Shaping a minibinder for an NAD(P)-binding domain protein

The surface this binder covers is mostly loops, with exposed backbone, several aromatic rings and scattered charges. It belongs to an NAD(P)-binding domain-containing protein from Actinomycetota. Every structure and outcome described here is a model's prediction, not an experimental finding.

Target sequence: MAKITVLGATGFAGGNIAQEAAARGHELTLVSRSTPGATPDGARVLQGSVLDGDVVAQAIDGADVVVGALSPRGDMEGKVADAYADIAGRLAGTPTRFIIVGGFGSLKDEQGERIVNTDAFAPEYKPEALELFEAYQRVSAIDELDWTYVSPAGAFGSFIPDQTRRGEYRTGGETPIVDADGTSAISGADFGLAVVDAIESGEHRRAHVHFAY

Starting binder, 68 residues: SEAEEIKEEMEIVEEEREAVREARQRVKEKAGGNLSPEEKEIVEELKDELVILQYELYTLKNRLKAAQ

Predicted complex (target, then binder):
């Protein structure tokens, strides 16, 4: 099984990814500034900030995969893109894979425009979405890096009522997947399942991938 | 028609979104930029509600395209 470092493991996406990976028997390192309230059994907690270069060095040491699931909110607002670029620079030229949880706003609409840059995108969520898109642009520009940037569906987050684990999902590129009812959704549990599937399969290297129902 | 029913539902959701947006702005204005921890949580919860309403509008727009 793989040695997986999860950044943002106390968040919605990171928590679901960490829980799925642990259930499959992967070795986890969780980076947290404070003691998490709940962690998968056997997970190693590395206490510190991703803004501390010594913490980052310890977090990536010996890892097969680093999953960036940080939210650019609160005290991390404005700092996530720089943190990911720093990590990417350290991982460049190594076999370690860097998977970044991005946003729905990074996908393209029918006109080829990034959704975050359209008038249809909620202005209240735009700063967070733009920072994740900046991280994508900076990390994907690094030639000797095994990166993957993962956009969830439009309906994604702890505030979405339906968190049912269906055990299935569809995989897309840079255009949103919608179902027959016009819905773009994925539960946290199935998003975590899709990301760990990608880790185990080794697919989607150097790609922007999208998981939805 | 189905398309007219969808457009009517979109108007209701847009009104709800505007009401939530106004409520969020009112909390921020009353605090004068010095939000307490409780006020920060309310502002974030209202932001999450705006995202839900935006997702509902996105779904309705997709259904409208399919109905035309």
């Amino acid at each position: 099984m793989a040695k997986i470092t999860v950044l943002g493991a106390t968040g919605f996406a990171g928590g679901n990814i960490a829980q799925e990976a642990a259930a499959r028997g992967h070795e986890l390192t969780l980076v947290s500034r404070s003691t998490p309230g709940a962690t998968p059994d056997g997970a190693r907690v590395l206490q510190g900030s991703v803004l501390d270069g010594d913490v980052v060095a310890q977090a990536i040491d010996g890892a097969d995969v680093v999953v960036g699931a940080l939210s650019p909110r609160g005290d991390m607002e404005g700092k996530v893109a720089d943190a990911y670029a720093d990590i990417a620079g350290r991982l460049a030229g190594t076999p370690t894979r860097f998977i970044i949880v991005g946003g729905f706003g990074s996908l393209k609409d029918e006109q080829g425009e990034r959704i975050v840059n359209t008038d249809a995108f909620a202005p209240e969520y735009k700063p967070e979405a733009l920072e994740l898109f900046e991280a994508y642009q900076r990390v994907s520009a690094i030639d000797e890096l095994d990166w993957t940037y993962v956009s969830p569906a439009g309906a994604f987050g702890s505030f979405i009522p339906d968190q049912t684990r269906r055990g299935e999902y569809r995989t897309g590129g840079e255009t949103p997947i919608v179902d027959a009812d016009g819905t773009s959704a994925i539960s946290g549990a199935d998003f975590g399942l899709a990301v760990v599937d990608a880790i185990e399969s080794g697919e989607h290297r150097r790609a922007h991938v999208h998981f939805a129902y | 028609s189905e398309a007219e029913e969808i457009k009517e539902e979109m108007e209701i959701v847009e009104e709800e979104r505007e009401a939530v947006r106004e409520a969020r702005q009112r909390v921020k204005e009353k605090a004068g930029g010095n939000l307490s921890p409780e006020e920060k949580e309310i502002v974030e919860e209202l932001k999450d509600e705006l995202v839900i309403l935006q997702y509902e509008l996105y779904t309705l727009k997709n259904r409208l395209k399919a109905a035309q």

The binder lays its second helix across the site, from E44 and D48 beside target R73 to K65 beside target E110. Its first helix reaches target E124 through R21 and R24. Each step makes substitutions in the running best binder, and they carry forward only if they improve on it.

What do Q54H and T59Y do to binding? They greatly weaken it in the prediction. On the second helix, Q54 hydrogen-bonds to the backbone of target A120, and T59 rests against target G182. The variant cannot be placed reliably. Two rings may crowd these loops, but neither can be blamed alone.

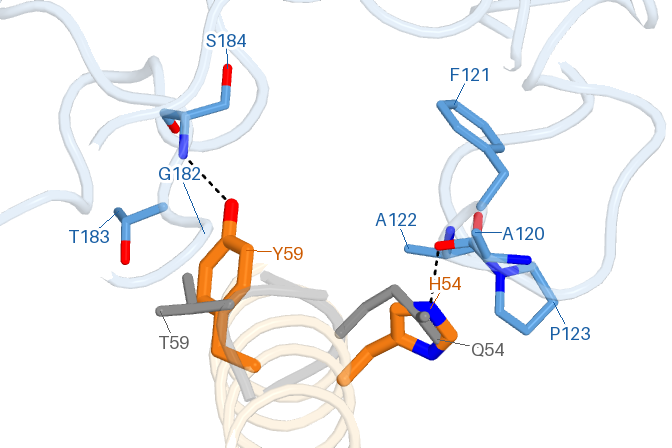
Q54H and T59Y near target A120 and G182, with old side chains gray, new ones orange and target residues blue. Dashes in these pictures mark polar contacts in a single prediction; the description keeps to bonds found in a majority of the models.

How does binding fare with R21M? It is predicted to suffer. Methionine still touches target E124 but cannot form arginine's salt bridge, the likely cost. Farther away, binder D48 also loses its bridge to target R73.

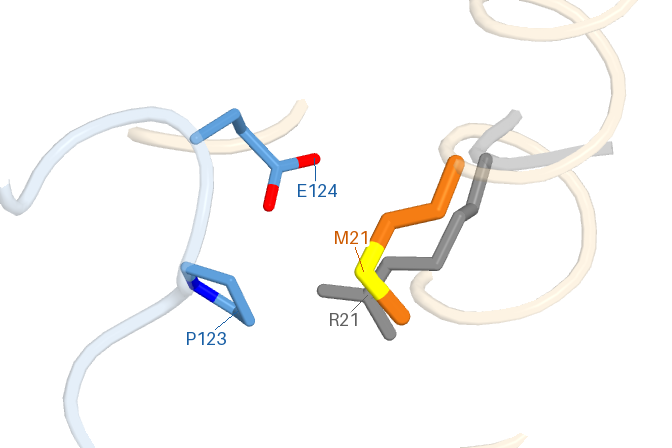
R21M beside target P123 and E124.

Do E44L and Q54Y strengthen the binder's hold? No, predicted binding stays roughly where it was. Binder positions 44 and 48 both lose their salt bridges to target R73. Tyrosine gives up glutamine's backbone hydrogen bond but spreads across target A120, F121 and A122, which may compensate.

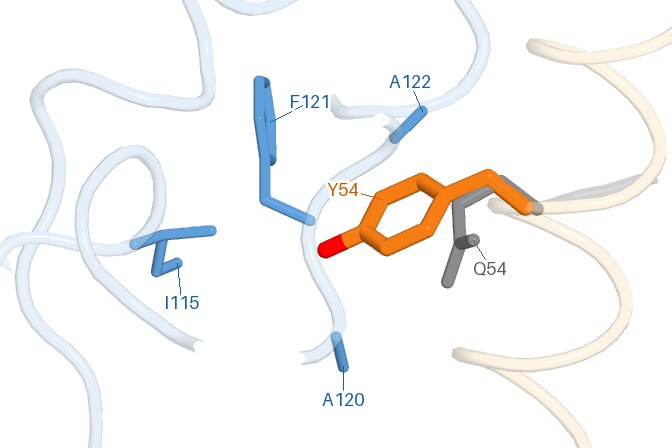
Q54Y beside target A120, F121 and A122.

Do K47D and D48L favour or disfavour binding? They disfavour it in the model. D47 keeps lysine's contact with target E124 and Y125, and L48 still meets target F159. However, target R73 loses its bridges to binder positions 44 and 48, and the new acid lies by acidic E124. Either could hurt.

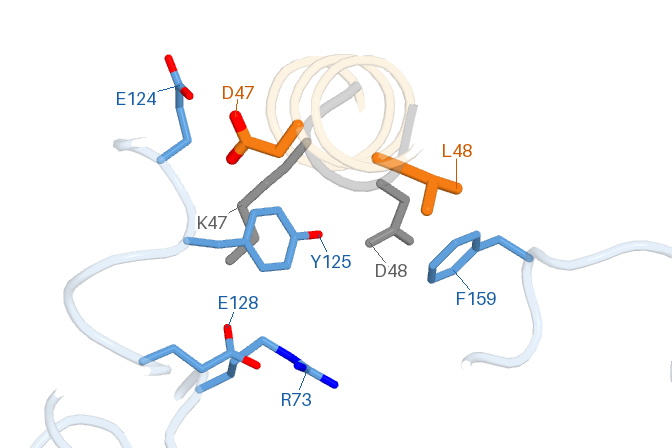
K47D and D48L among target R73, E124, Y125 and F159.

What happens to binding with R24F and E44D? It is predicted to strengthen, and this variant becomes the running best. Phenylalanine lies against target E124, as arginine did. The shorter acid at 44 keeps the salt bridge to target R73 and now also nestles against it, while binder K47 no longer sits close to that positive charge. A better fit around R73 is plausible, though the credit belongs to the pair.

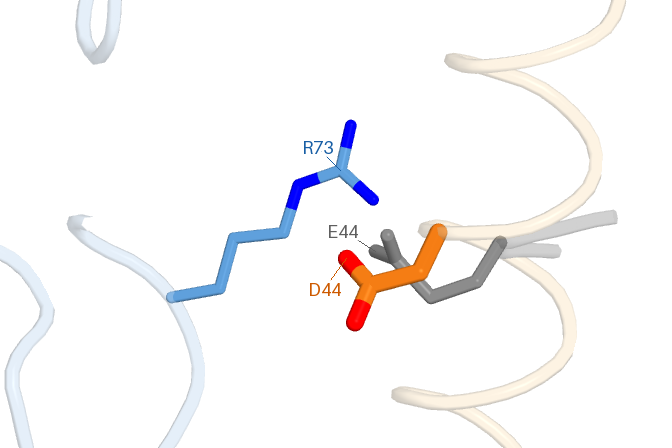
E44D beside target R73.

How would you characterise binding after Q54K? It is severely impaired in the model. In the running best, Q54 touches target F121 and hydrogen-bonds to the backbone of A122. With lysine, no dependable placement emerges, suggesting that this loop accommodates a neutral amide far better than a charge.

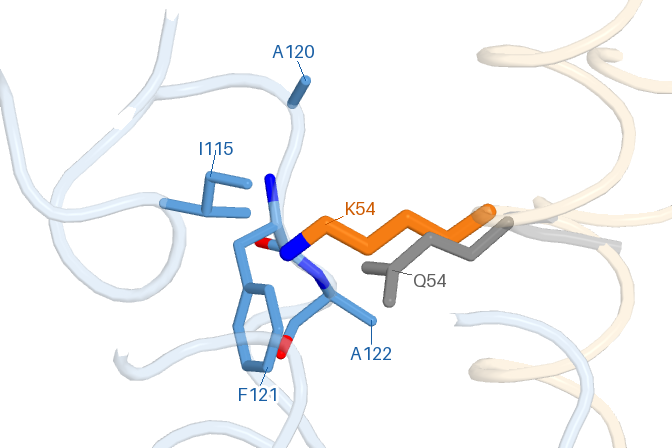
Q54K laid onto the earlier design's pose, near target F121 and A122.

Do R21L and K65N tighten the hold? No, predicted binding gets weaker. Leucine stays against target E124 without a salt bridge, and asparagine loses lysine's link to target E110. The first loss echoes R21M, so the separate cost of K65N is unclear.

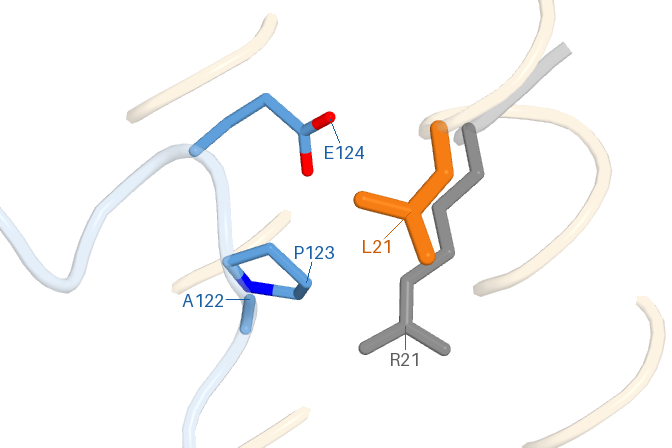
R21L beside target P123 and E124.

Do R21H and K61R help or hinder binding? They are predicted to do neither. Histidine replaces the salt bridge to target E124 with a hydrogen bond, which methionine and leucine cannot offer, so a polar link may suffice. Position 61 goes from grazing target A120 to having no lasting contact.

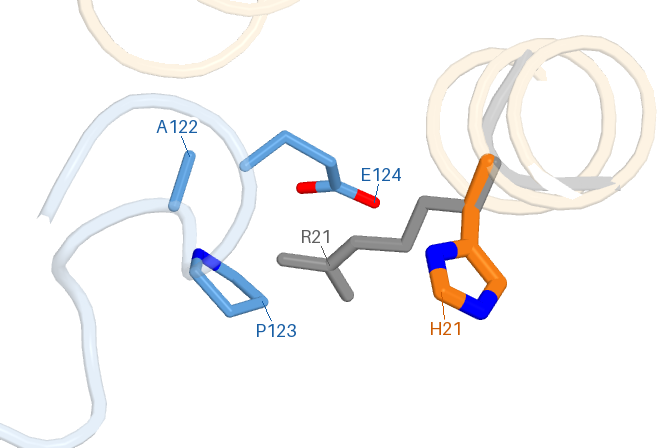
R21H beside target P123 and E124.

What does K47E do to binding? It sharply weakens predicted binding. In the running best, K47 pairs with target E128. Glutamate instead pairs with target R73 and makes a backbone hydrogen bond to Y125, while binder D48 loses its bridge to R73 and D44 its snug fit there. The new bridge apparently disrupts a better arrangement.

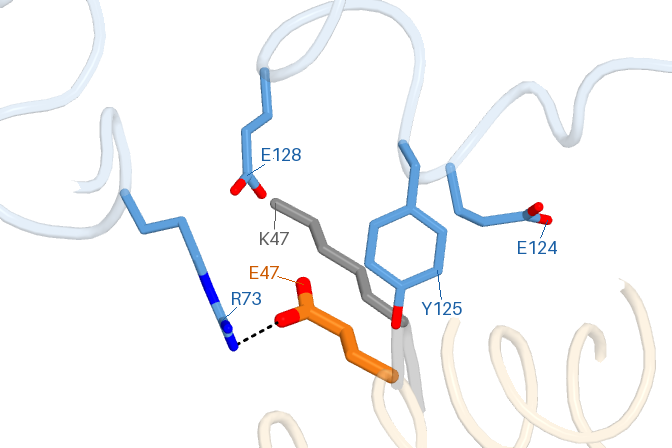
K47E among target R73, Y125 and E128.

Where do D44E and Y55F leave binding? It is impaired, by prediction. Glutamate keeps the contacts with target R73 but approaches the like charge of target E128. Without its hydroxyl, the ring at 55 shifts from target A155 to F104 and G154. Repulsion may contribute, but the two effects cannot be separated.

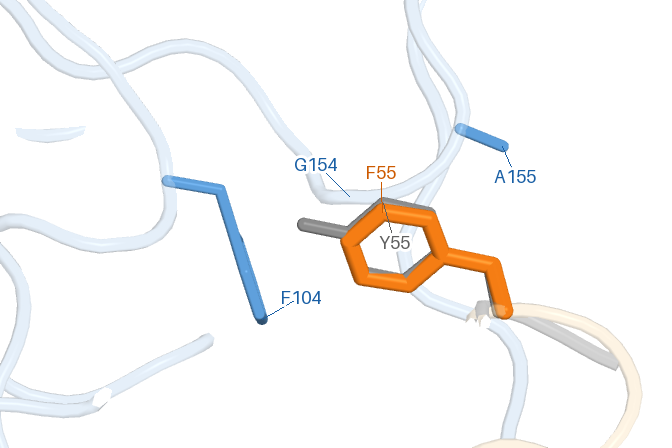
Y55F beside target F104, G154 and A155.

Do D44Y and T59A strengthen the grip? No, computed binding holds about steady. Tyrosine leans on target R73 and hydrogen-bonds to target E77 and the G74 backbone, perhaps making up for the lost salt bridge. Alanine touches target T183 where threonine touched G182.

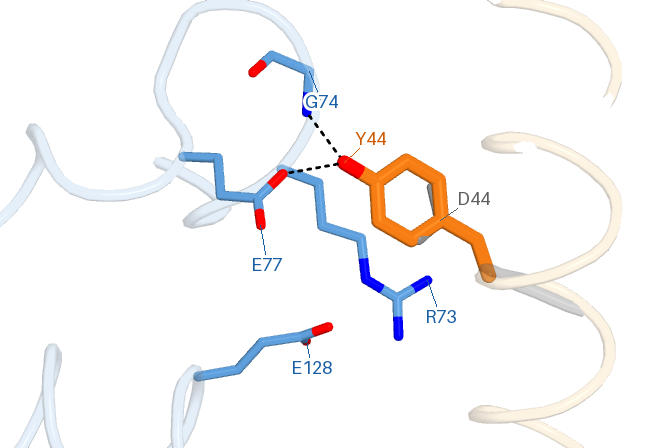
D44Y among target R73, G74 and E77.

Are L50F and K61V favourable or unfavourable? They are strongly unfavourable to predicted binding. Phenylalanine keeps leucine's contact with target E124 and adds A122, valine loses a faint touch on target A120, and binder D44 loosens against target R73. The ring may crowd the loop, but the contacts do not explain so large a drop.

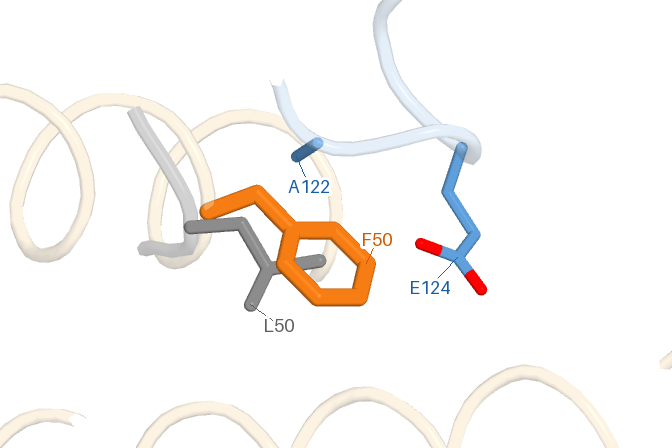
L50F beside target A122 and E124.

What effect does K47Y have? It weakens modelled binding. Tyrosine lies against target R73 and Y125 and trades the salt bridge to E128 for a hydrogen bond. Binder D44 and T59 lose their packing against target R73 and G182, respectively. Extra bulk seems a poor exchange for lysine's charge.

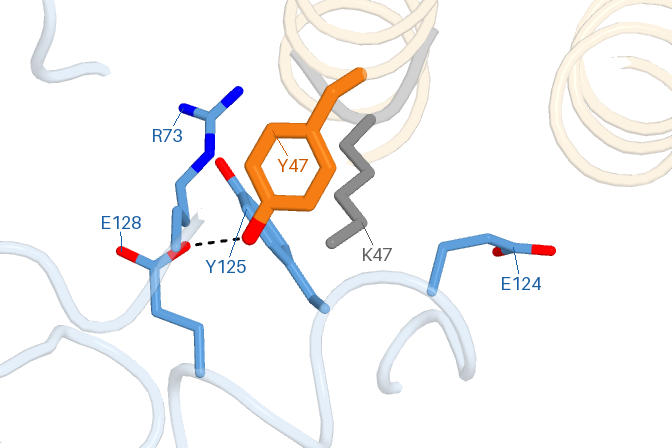
K47Y among target R73, Y125 and E128.

How does binding fare with Q54V? It is predicted to be badly impaired. Valine only brushes target A122, losing both the backbone hydrogen bond and the contact with F121. It probably lacks the reach to compensate as tyrosine may have done.

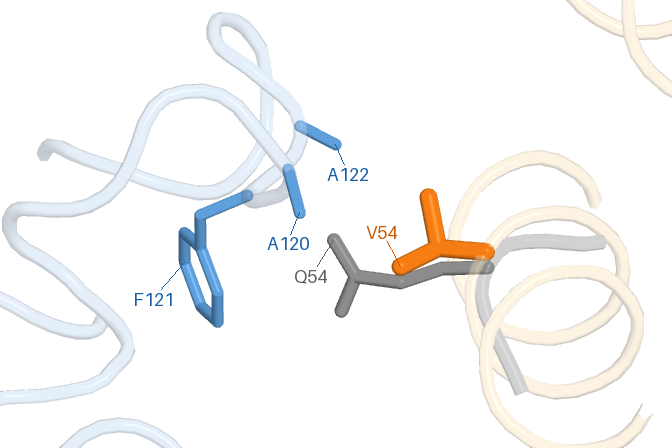
Q54V beside target A120, F121 and A122.

Do I52L and T59Q improve the hold? No, predicted binding is about the same. Leucine skims target F159 and I160, where isoleucine sat firmly on F159. Glutamine touches target G182 and T183 and bonds to the D181 backbone, but binder R63 loses its own bond there, so gains and losses may cancel.

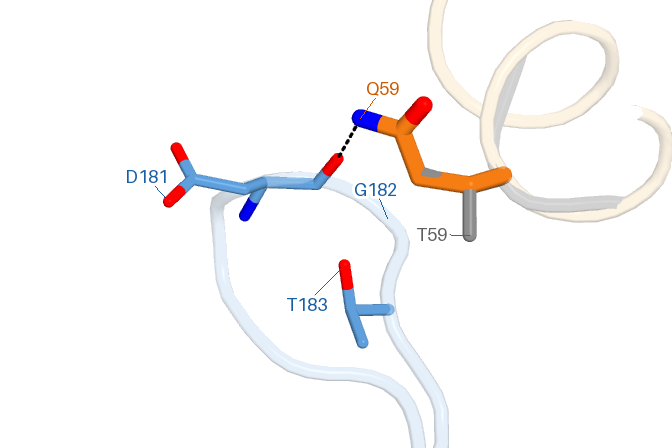
T59Q beside target D181, G182 and T183.

Does Y55Q favour or disfavour binding? It favours binding in the prediction, and joins R24F and E44D in the running best. Glutamine meets target F104 and G154 instead of A155, and binder T59 gains a hydrogen bond and packing with target T183. Phenylalanine reached the same residues in a losing pair, so the benefit may come from a slimmer, polar side chain letting the helix settle.

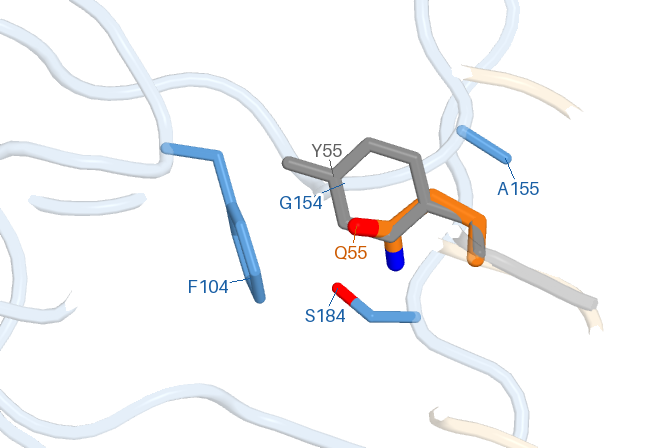
Y55Q among target F104, G154, A155 and S184.

What does D48E do to binding? It is predicted to weaken it. Glutamate still touches target F159 but loses the salt bridge to R73, and binder D44 no longer fits closely against that arginine. The charge is unchanged, which points to side-chain length.

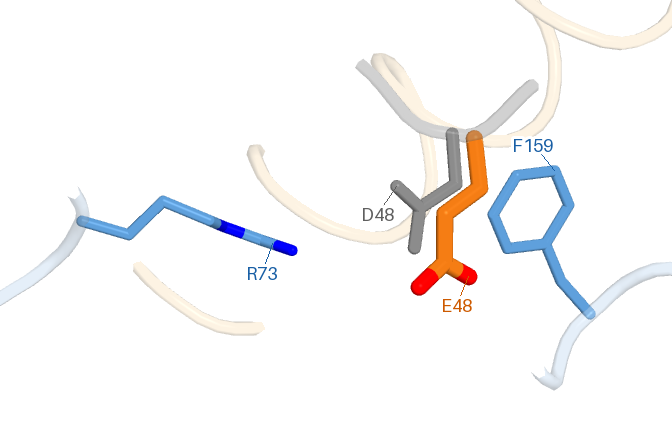
D48E beside target R73 and F159.

How does binding come out with K47N and Q54M? It is heavily impaired in the model. Asparagine loses the bridge to target E128 and only grazes R73 and E124. Methionine contacts target F121 and A122 without the backbone hydrogen bond. Both positions are sensitive on their own, so either may contribute.

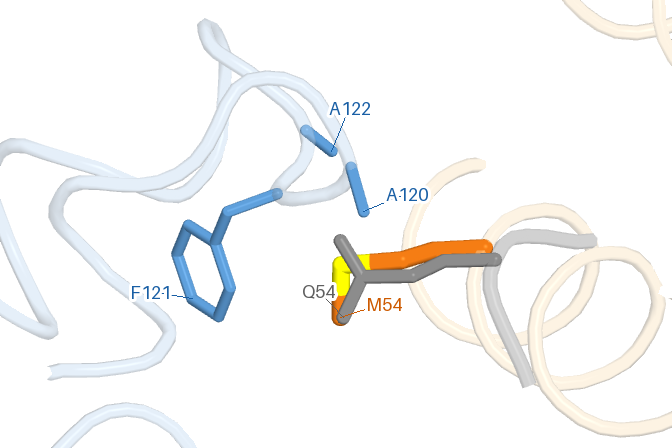
Q54M beside target A120, F121 and A122.

The best design overall carries R24F, E44D and Y55Q, and is predicted to bind far better than the start.

Final sequence: SEAEEIKEEMEIVEEEREAVREAFQRVKEKAGGNLSPEEKEIVDELKDELVILQQELYTLKNRLKAAQ

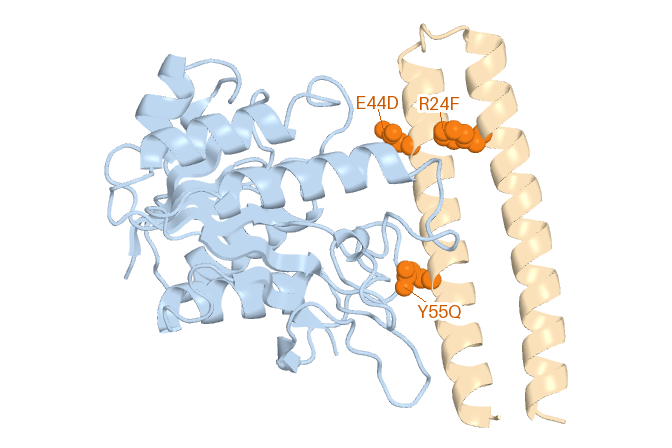
The whole final complex, with the target pale blue, the binder pale orange and the side chains of R24F, E44D and Y55Q as orange spheres.

Against this target, the predictions favour a second helix with carefully placed charges: short aspartates at binder positions 44 and 48 for target R73, and lysine at 47 for target E128. They favour glutamine at 54, bonded to the target's A122 backbone, and glutamine at 55 beside target F104 and G154. On the first helix, they prefer a side chain at 21 that can make a polar bond to target E124, while phenylalanine at 24 is supported only together with D44.

Binder V51, Y58 and N62 also line the interface, though no step tests them, and K65 keeps its bridge to target E110. Positions 52 and 59 show some latitude, as do 44 and 54 towards tyrosine, all in paired substitutions. The predictions argue against replacing K47, lengthening D48, putting a hydrophobic residue at 21, or placing lysine or valine at 54. Less certainly, they also discourage aromatic rings at 50 and 59.